User: My target is a Pseudomonadota protein of the endonuclease/exonuclease/phosphatase family, possibly just one domain. The site spans several strands and neighboring loops, and the binder is a nanobody, numbered sequentially along its chain.

Target: MILPRLQVLTVNTHKGFNPFNRRFILPELREAVRSVGADLVFLQEVLGSHSLHAARLPSWPPAPQYEYLADSMWPQFAYGRNAVYPEGHHGNAVLSKHPILAHRNLDVSVAGNEERGLLHAVIDIGRPLHAVCVHLGLREAQRQRQLQLLCELVAGLPEREPVVVAGDFNDWRQRADRLLAGCGLREVFVGAQGRR

Starting nanobody: EVQLVESGGGLVQAGGSLRLSCAASGSTINGSGVGWYRQAPGKQRVVVASITNDGNIYYSNSVKGRFTISRDNAKNTVYLQMNSLKPEDTAVYYCWLYRLFSGRYWGQGTQVTVSS

A model of the two together, with the target as the first chain:
């Protein structure tokens, strides 16, 4: 079977805030994501809950951010809870117009650094498609370890089921390519922030 | 050996109801993705409803509001309650189970025929 065209969007949401002026922009972000209308949306830094923000911000939605962004447009979503603290939790999410068959979150945190996970969702597009949402660490050694774990995850998947990896690789020096090529992954878009 | 056996199909008049059952053996449905596809004569199999390994439920637009998927882990059985049936629901209904790292397993199918 020849796979249909699959539109994929990846967004680091910064917990719903503009990273430059710290203004809460989740409603604007939802409209931007809806305007693209991708089949799959890979989200990084989404809040599942935050009690302090919920009390202080009038526009804070009553649902987790990944559910708010999914709205009525993406009937399926998976959430990988990476960081847990007294006020709430956050992590990665995948929104899908297609059924999700299974999902899991692989913890790839390095002690003394931010908590990170690889969110693995299996999407039914007529056949299983493995969607892996990543948010790699800020230090090169951390990223190298996380890329190693990504390659191990991919190697363990059924041979004939396709894989898409998307997210925030934090690889501004483009050093990930050799490791990814070593495990049979290829970057689809070069020179943009749509690294895979 | 994973086996899935569907039952509960048959002939029903439009507006009626049927409940399909899918009994699994050789693997637990707990912790697995499960669901239903259907195949109308001369058409490809299409998704009807599913439950992820962690409990999230999906319905295709054509059945949403009329069909209800559920599972009973103690009986290792998946159900599809089909209400307000229409002639266009006529198809062979297939149960499936998805095991992470192993893939998807299918049942033999059960015929549902909705007369006008």
């Amino acid at each position: 079977m020849i796979l249909p065209r699959l539109q994929v969007l990846t967004v680091n949401t910064h917990k719903g805030f503009n990273p430059f002026n710290r203004r809460f922009i989740l409603p604007e972000l939802r409209e931007a994501v809806r305007s693209v209308g991708a089949d799959l949306v890979f989200l990084q830094e989404v809040l599942g809950s935050h009690s302090l923000h919920a009390a202080r911000l009038p526009s804070w939605p009553p649902a987790p951010q990944y559910e708010y962004l999914a709205d009525s447009m993406w009937p399926q979503f998976a959430y990988g809870r990476n960081a847990v603290y007294p006020e709430g939790h956050h992590g990665n999410a995948v929104l899908s117009k297609h059924p999700i068959l299974a999902h899991r979150n692989l913890d790839v945190s390095v002690a003394g650094n931010e908590e990170r996970g690889l969110l693995h969702a299996v999407i039914d597009i007529g056949r299983p498609l493995h969607a892996v949402c990543v948010h790699l660490g800020l230090r090169e050694a951390q990223r190298q370890r996380q890329l190693q774990l990504l390659c191990e995850l991919v190697a363990g998947l059924p041979e004939r089921e396709p894989v898409v990896v998307a997210g925030d690789f934090n690889d501004w020096r483009q050093r990930a390519d050799r490791l990814l090529a070593g495990c049979g992954l290829r970057e689809v878009f070069v020179g943009a922030q749509g690294r895979r | 050996e994973v086996q899935l056996v569907e039952s509960g199909g048959g002939l029903v008049q439009a507006g009626g109801s049927l409940r399909l059952s899918c009994a699994a053996s050789g693997s637990t449905i707990n912790g697995s993705g499960v669901g239903w596809y259907r195949q109308a004569p001369g058409k490809q199999r299409v998704v009807v409803a599913s439950i992820t390994n962690d409990g999230n439920i999906y319905y295709s637009n054509s059945v949403k509001g009329r069909f209800t998927i559920s599972r009973d882990n103690a009986k290792n059985t998946v159900y599809l309650q089909m209400n307000s049936l229409k002639p266009e629901d006529t198809a062979v209904y297939y149960c499936w189970l998805y095991r992470l790292f192993s893939g998807r397993y299918w049942g033999q199918g059960t015929q549902v025929t909705v007369s006008s």

Reply: The structures here are models, so every effect on binding is computed rather than measured. Each round is compared with the parent sequence, the best design so far. Residues are the nanobody's unless I call them the target's.

User: Tyr58 in CDR2 rests on target Pro75, Gln76 and Pro99, and Arg104 in CDR3 forms a salt bridge with target Asp124. Give me a call on Tyr58Trp+Arg104Pro: keep, cut, or indifferent?

Reply: Cut; predicted binding worsens sharply. Trp58 loses target Pro75, and Pro104 only meets target Pro128. Framework Tyr37 also loses its hydrogen bond to target Asp124, so stranding that charge is a plausible cost.

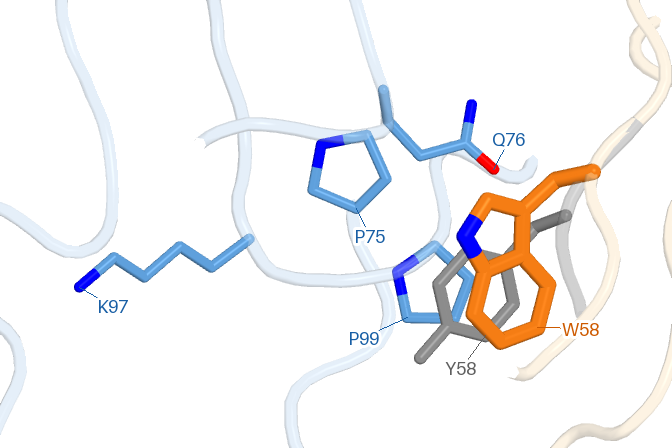
Tyr58Trp near target Pro75, Gln76 and Pro99, with the old side chain gray, the new orange and target residues blue. Each close-up shows one of several predicted models, with close polar atoms joined by dashes; a bond that most other predictions lack is treated as absent in the text.

User: Gly33 in CDR1 grazes target Leu101, and Leu100 in CDR3 contacts target Ala102 and Arg104. If I introduce Gly33Ser+Leu100His, does binding go down?

Reply: Yes, it is predicted to drop steeply. Ser33 hydrogen-bonds to target Leu101's backbone, but His100 hardly reaches the target, and Asn53 and Asn56 lose backbone hydrogen bonds. Those losses may outweigh the gain.

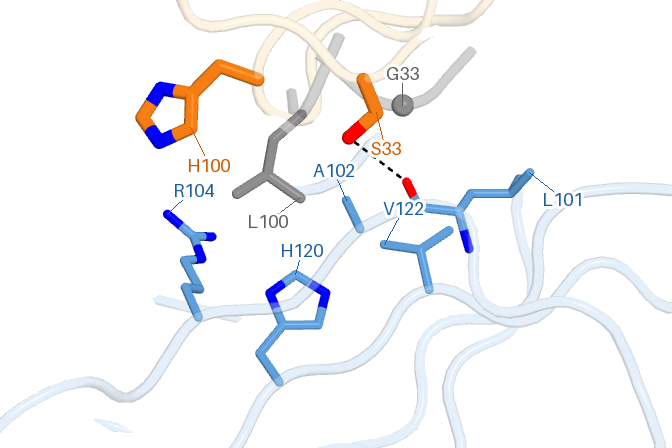
Gly33Ser+Leu100His near target Leu101, Ala102 and Arg104.

User: Thr52 in CDR2 leans on target Ile100, with Tyr58 as before. Your verdict on Thr52Ser+Tyr58Asn: help, hindrance, or neither?

Reply: A predicted hindrance. Ser52 only brushes the target, and Asn58 retains just target Gln76. Losing aromatic packing against the prolines may explain it.

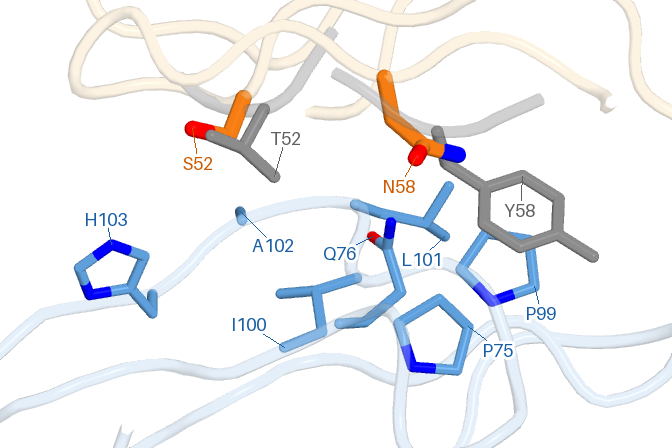
Thr52Ser+Tyr58Asn near target Gln76, Pro99 and Ile100.

User: Ser32 in CDR1 has no stable contact; Asn53 touches target Ala102 and hydrogen-bonds to target His103's backbone. Ser32Asn+Asn53Ser: keep, cut, or indifferent?

Reply: Keep; modeled binding improves, making this the parent sequence. Asn32 stays unengaged, Ser53 makes only light contact, and Leu100 gains target His120. The contacts don't clearly explain the improvement.

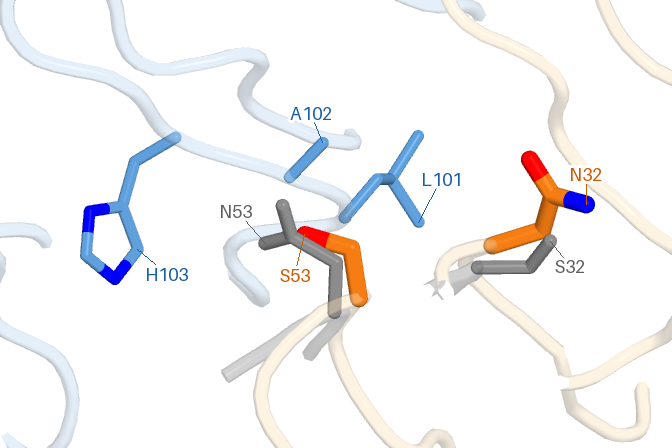
Ser32Asn+Asn53Ser near target Leu101, Ala102 and His103.

User: Asp54 in CDR2 touches and hydrogen-bonds to target His103; Tyr58 now covers target Gln76 and Pro99. Does Asp54Asn+Tyr58Arg lower binding?

Reply: Yes, drastically in the prediction, and no reliable bound arrangement emerges. Flexible, charged arginine may substitute poorly for a ring against proline, though either replacement could be responsible.

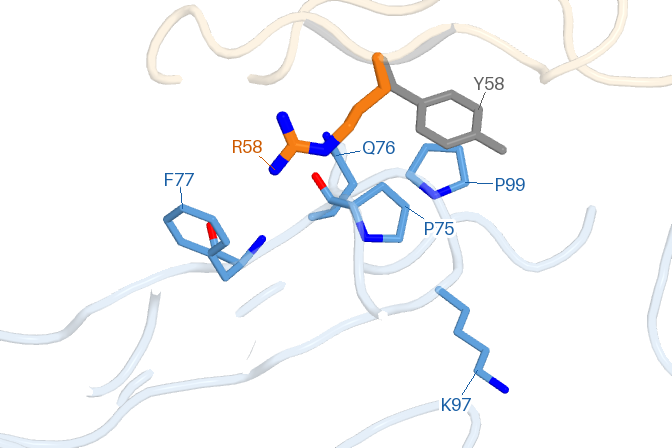
Tyr58Arg overlaid on the earlier design's pose, near target Gln76 and Pro99.

User: Ser53 skims target Leu101 through His103. Tyr98 in CDR3 contacts target Leu101, Val122, Pro128 and Glu161, hydrogen-bonding to target His130 and Glu161. Is Ser53Phe+Tyr98Trp a help, a hindrance, or neither?

Reply: A major hindrance, as computed, leaving the nanobody's placement uncertain. Both side chains grow and could crowd the interface, and tryptophan lacks tyrosine's hydroxyl.

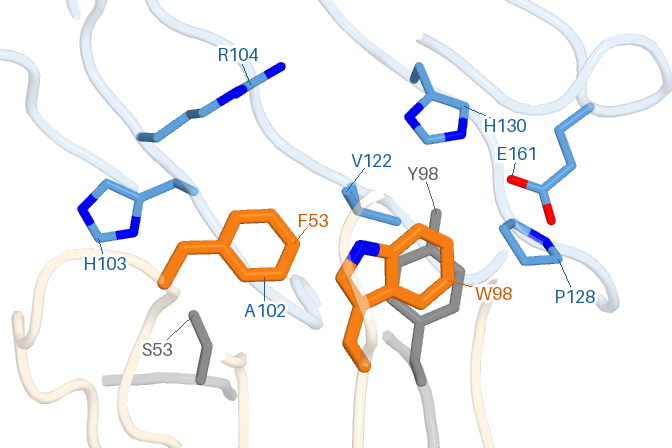
Ser53Phe+Tyr98Trp near target His103, Val122, His130 and Glu161.

User: Gly33 still grazes target Leu101, and Asp54 bonds to target His103. Your call on Gly33Arg+Asp54Leu?

Reply: Cut; expected binding falls heavily, with no dependable docking. Arginine may be too large beside target Leu101, though leucine's contribution can't be separated.

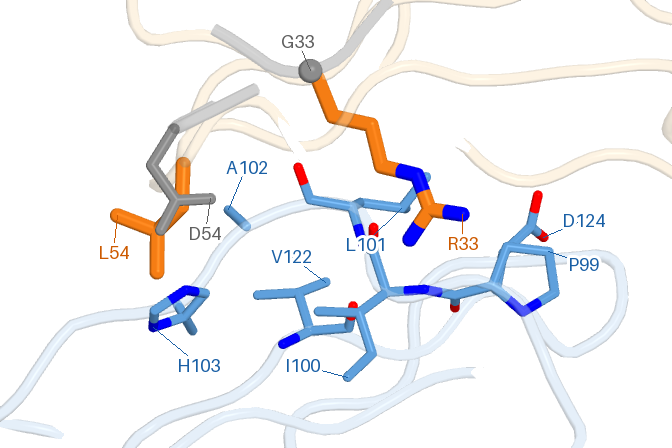
Gly33Arg+Asp54Leu overlaid on the earlier design's pose, near target Leu101 and His103.

User: Tyr58 lies against target Gln76 and Pro99, and Arg104 pairs with target Asp124. With Tyr58Thr+Arg104Lys, does binding go down?

Reply: Yes, a large predicted drop, without a trustworthy complex. Threonine offers less packing surface, and lysine keeps the charge but lacks arginine's forked hydrogen-bonding group. Either could matter.

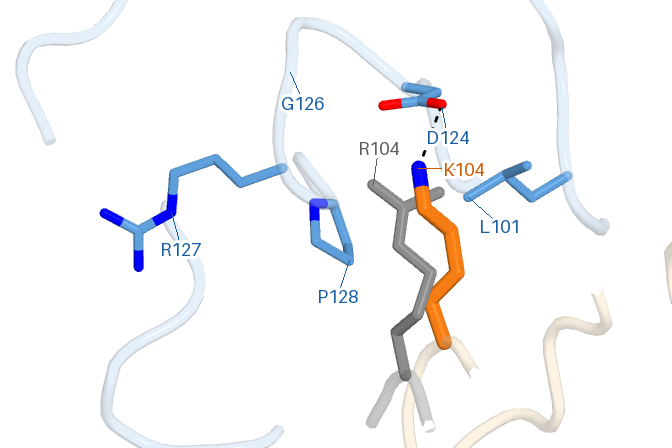
Arg104Lys near target Asp124 and Gly126.

User: Gly33 is just within reach of target Leu101, and Arg99 in CDR3 has no lasting contact. What's your verdict on Gly33Ala+Arg99Glu?

Reply: A predicted help, and the new parent sequence. Ala33 settles against target Leu101, while Glu99 stays unengaged and a few contacts elsewhere lapse. The methyl plausibly fills a small hydrophobic gap, but the charge reversal might contribute too.

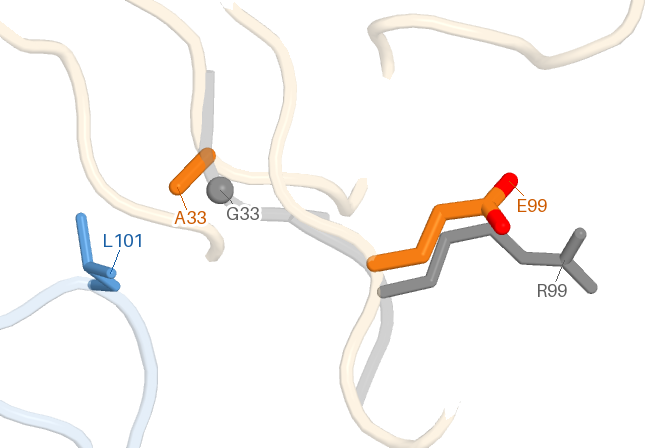
Gly33Ala+Arg99Glu, shown with target Leu101.

User: Ile57 in CDR2 brushes target Gln76. Tyr98 covers target Leu101, Val122 and Pro128 and hydrogen-bonds to target Glu161. Ile57Asn+Tyr98Leu: keep, cut, or indifferent?

Reply: Cut; modeled binding is far weaker, with no settled pose. Leucine supplies neither ring nor hydroxyl, a likelier cause than changing the peripheral Ile57.

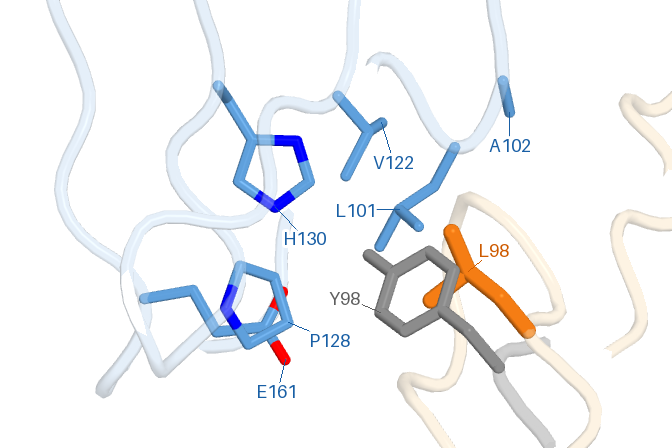
Tyr98Leu near target Leu101, Val122, Pro128 and Glu161.

User: Arg104 now bonds to target Gly126's backbone as well as target Asp124; Tyr58's contacts are unchanged. Does Tyr58Arg+Arg104Lys reduce binding?

Reply: Yes, severely by prediction, and the placement is unreliable. Lysine may struggle to reach both partners, but Tyr58's ring disappears too, so the blame remains unassigned.

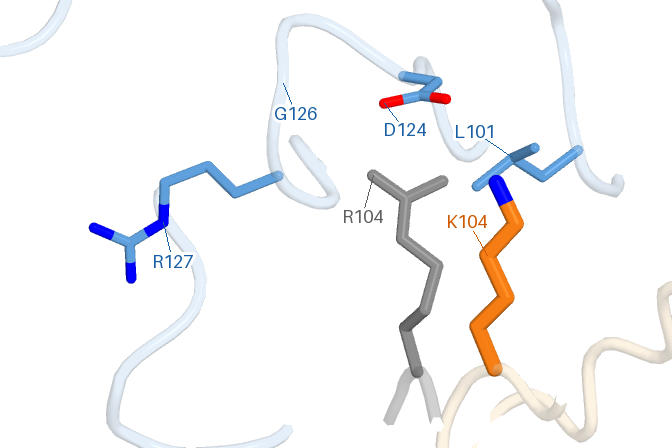
Arg104Lys near target Asp124, Gly126 and Arg127.

User: Asp54 hydrogen-bonds to target His103. Is Asp54Asn alone a help, a hindrance, or neither?

Reply: Neither, really, in the model, so the parent sequence stays. Asn54 preserves the bond, suggesting the charge is dispensable and pointing to Tyr58Arg in their earlier pairing.

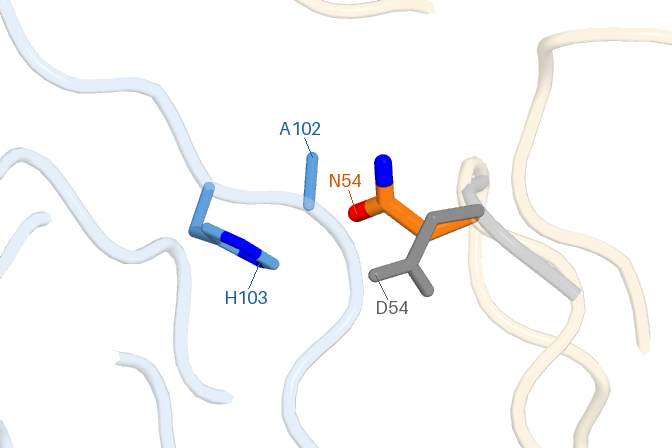
Asp54Asn near target Ala102 and His103.

User: Leu100 lightly touches target Arg104, His120, Val122 and His130; Phe101 in CDR3 rests on target Arg104. Your call on Leu100Phe+Phe101Ser?

Reply: Cut; computed binding worsens greatly. Phe100 packs broadly, but Ser101 merely grazes target Pro158. The nanobody shifts, pulling Ala33 and Thr52 off target Leu101. The added packing apparently cannot offset these losses.

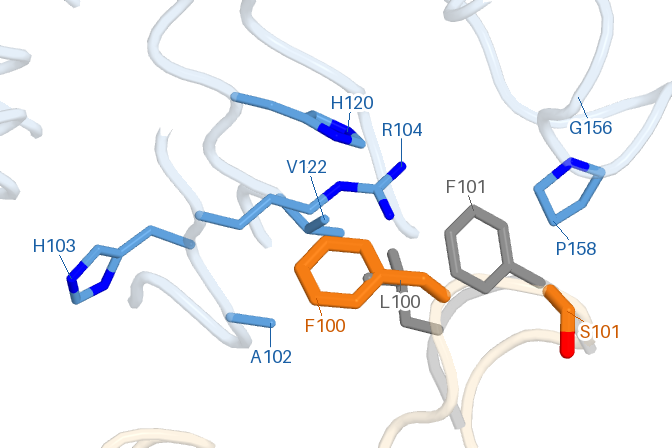
Leu100Phe+Phe101Ser near target Arg104, His120, Val122 and Pro158.

User: Ala33 sits against target Leu101, and Tyr58 against target Gln76 and Pro99. If I introduce Ala33Leu+Tyr58Asn, does binding go down?

Reply: Yes, predicted binding plunges, and no convincing complex forms. Leucine may overfill the space that suits alanine, compounding the loss of the Tyr58 ring.

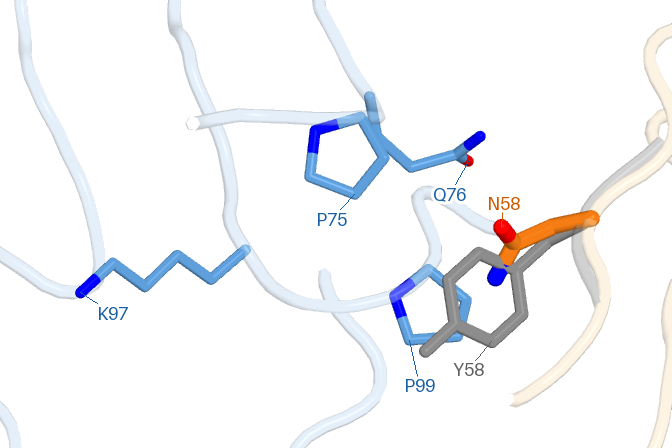
Tyr58Asn overlaid on the earlier design's pose, near target Gln76 and Pro99.

User: Ser50 in CDR2 skims target Pro99, and Trp96 in CDR3 presses on target Leu101. Your verdict on Ser50Ile+Trp96Asp?

Reply: A hindrance, the model predicts. Ile50 gains packing on target Pro99 and Leu101, but Asp96 makes no sustained contact and Thr52 loses its packing. A carboxylate probably replaces tryptophan poorly beside leucine.

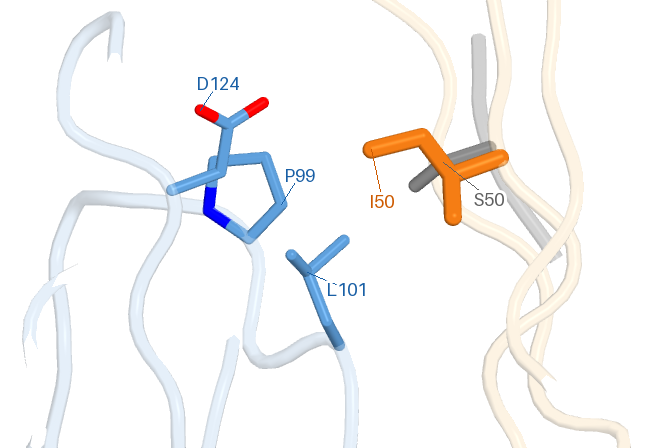
Ser50Ile near target Pro99 and Leu101.

User: Asp54 hydrogen-bonds to target His103, and Tyr98 to target Glu161. Asp54Asn+Tyr98Phe: keep, cut, or indifferent?

Reply: Cut; expected binding worsens. Asn54 keeps its bond, while Phe98 retains the hydrophobic packing but cannot bond to target Glu161. Since Asp54Asn alone is neutral, the missing hydroxyl is the likely cause.

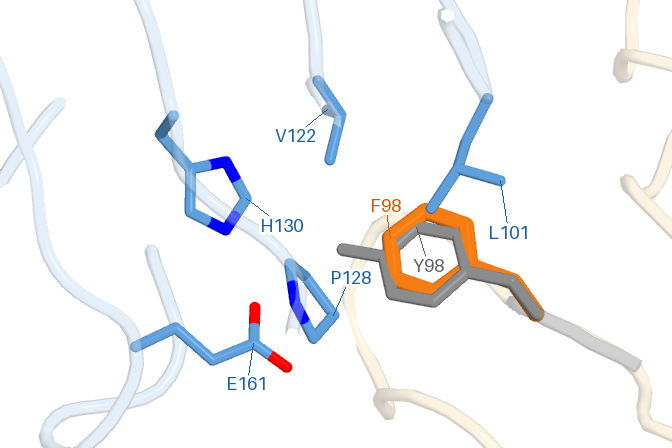
Tyr98Phe near target Val122, His130 and Glu161.

User: Asp54 still has its bond to target His103. Does Asp54His lower binding?

Reply: No, predicted binding holds about steady, and the parent sequence stands. His54 packs against target His103 without the hydrogen bond, suggesting that bond matters little.

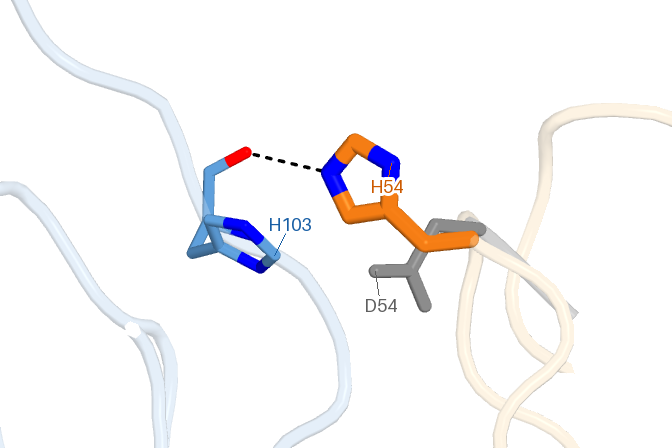
Asp54His beside target His103.

User: Thr52 contacts target Ile100 and Leu101. Is Thr52Ala a help, a hindrance, or neither?

Reply: A predicted help, so it carries forward. Ala52 retains only target Leu101, Tyr98 packs against target Glu161, and Asp54 loses its hydrogen bond. A smaller, nonpolar side chain may let the nanobody seat better.

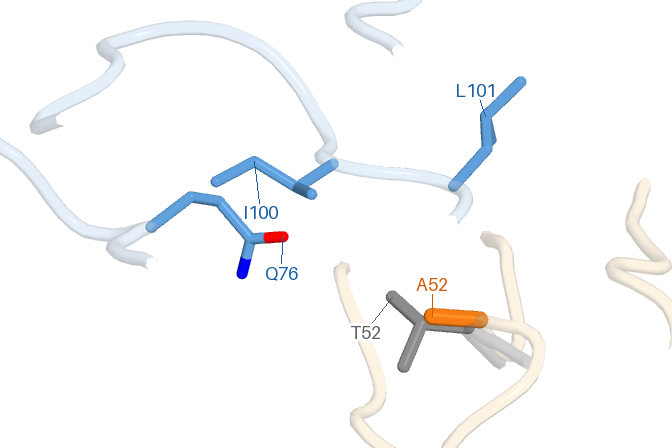
Thr52Ala near target Ile100 and Leu101.

User: Which design is best overall, and what does this target want?

Reply: The best carries Ser32Asn+Gly33Ala+Thr52Ala+Asn53Ser+Arg99Glu. Its modeled interface is confident, and its predicted binding is far better than the starting nanobody's.

Final nanobody: EVQLVESGGGLVQAGGSLRLSCAASGSTINGNAVGWYRQAPGKQRVVVASIASDGNIYYSNSVKGRFTISRDNAKNTVYLQMNSLKPEDTAVYYCWLYELFSGRYWGQGTQVTVSS

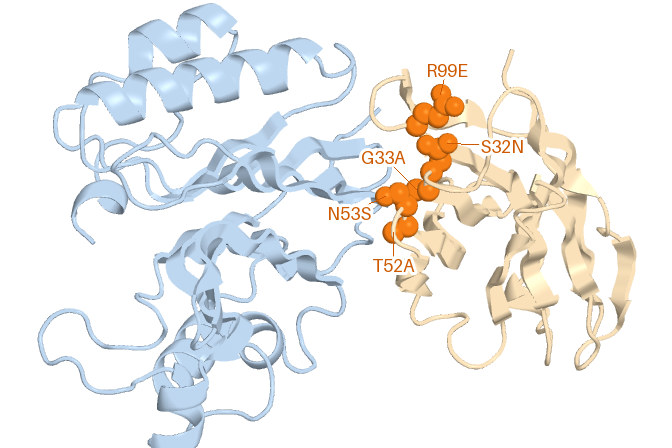
The final complex, with the target pale blue, the nanobody pale orange and side chains differing from the start as orange spheres.

The predictions favor a hydrophobic cluster around target Leu101: small alanines at 33 and 52, with the rings of Trp96 and Tyr98. Ser53 adds a backbone-to-backbone hydrogen bond there. Position 98 has the clearest preference, a tyrosine whose ring covers target Val122 and Pro128 while its hydroxyl reaches target His130 and Glu161.

Around that core, they favor Arg104 and Tyr37 bonding to target Asp124, Tyr58 against target Gln76 and Pro99, and Phe101 against target Arg104 and Leu157. Position 54 tolerates aspartate, asparagine or histidine.

They argue against removing the Tyr98 hydroxyl, adding bulk at 33 or 53, and replacing Tyr58, Trp96, Leu100, Phe101 or Arg104, although most of these warnings rest on paired replacements.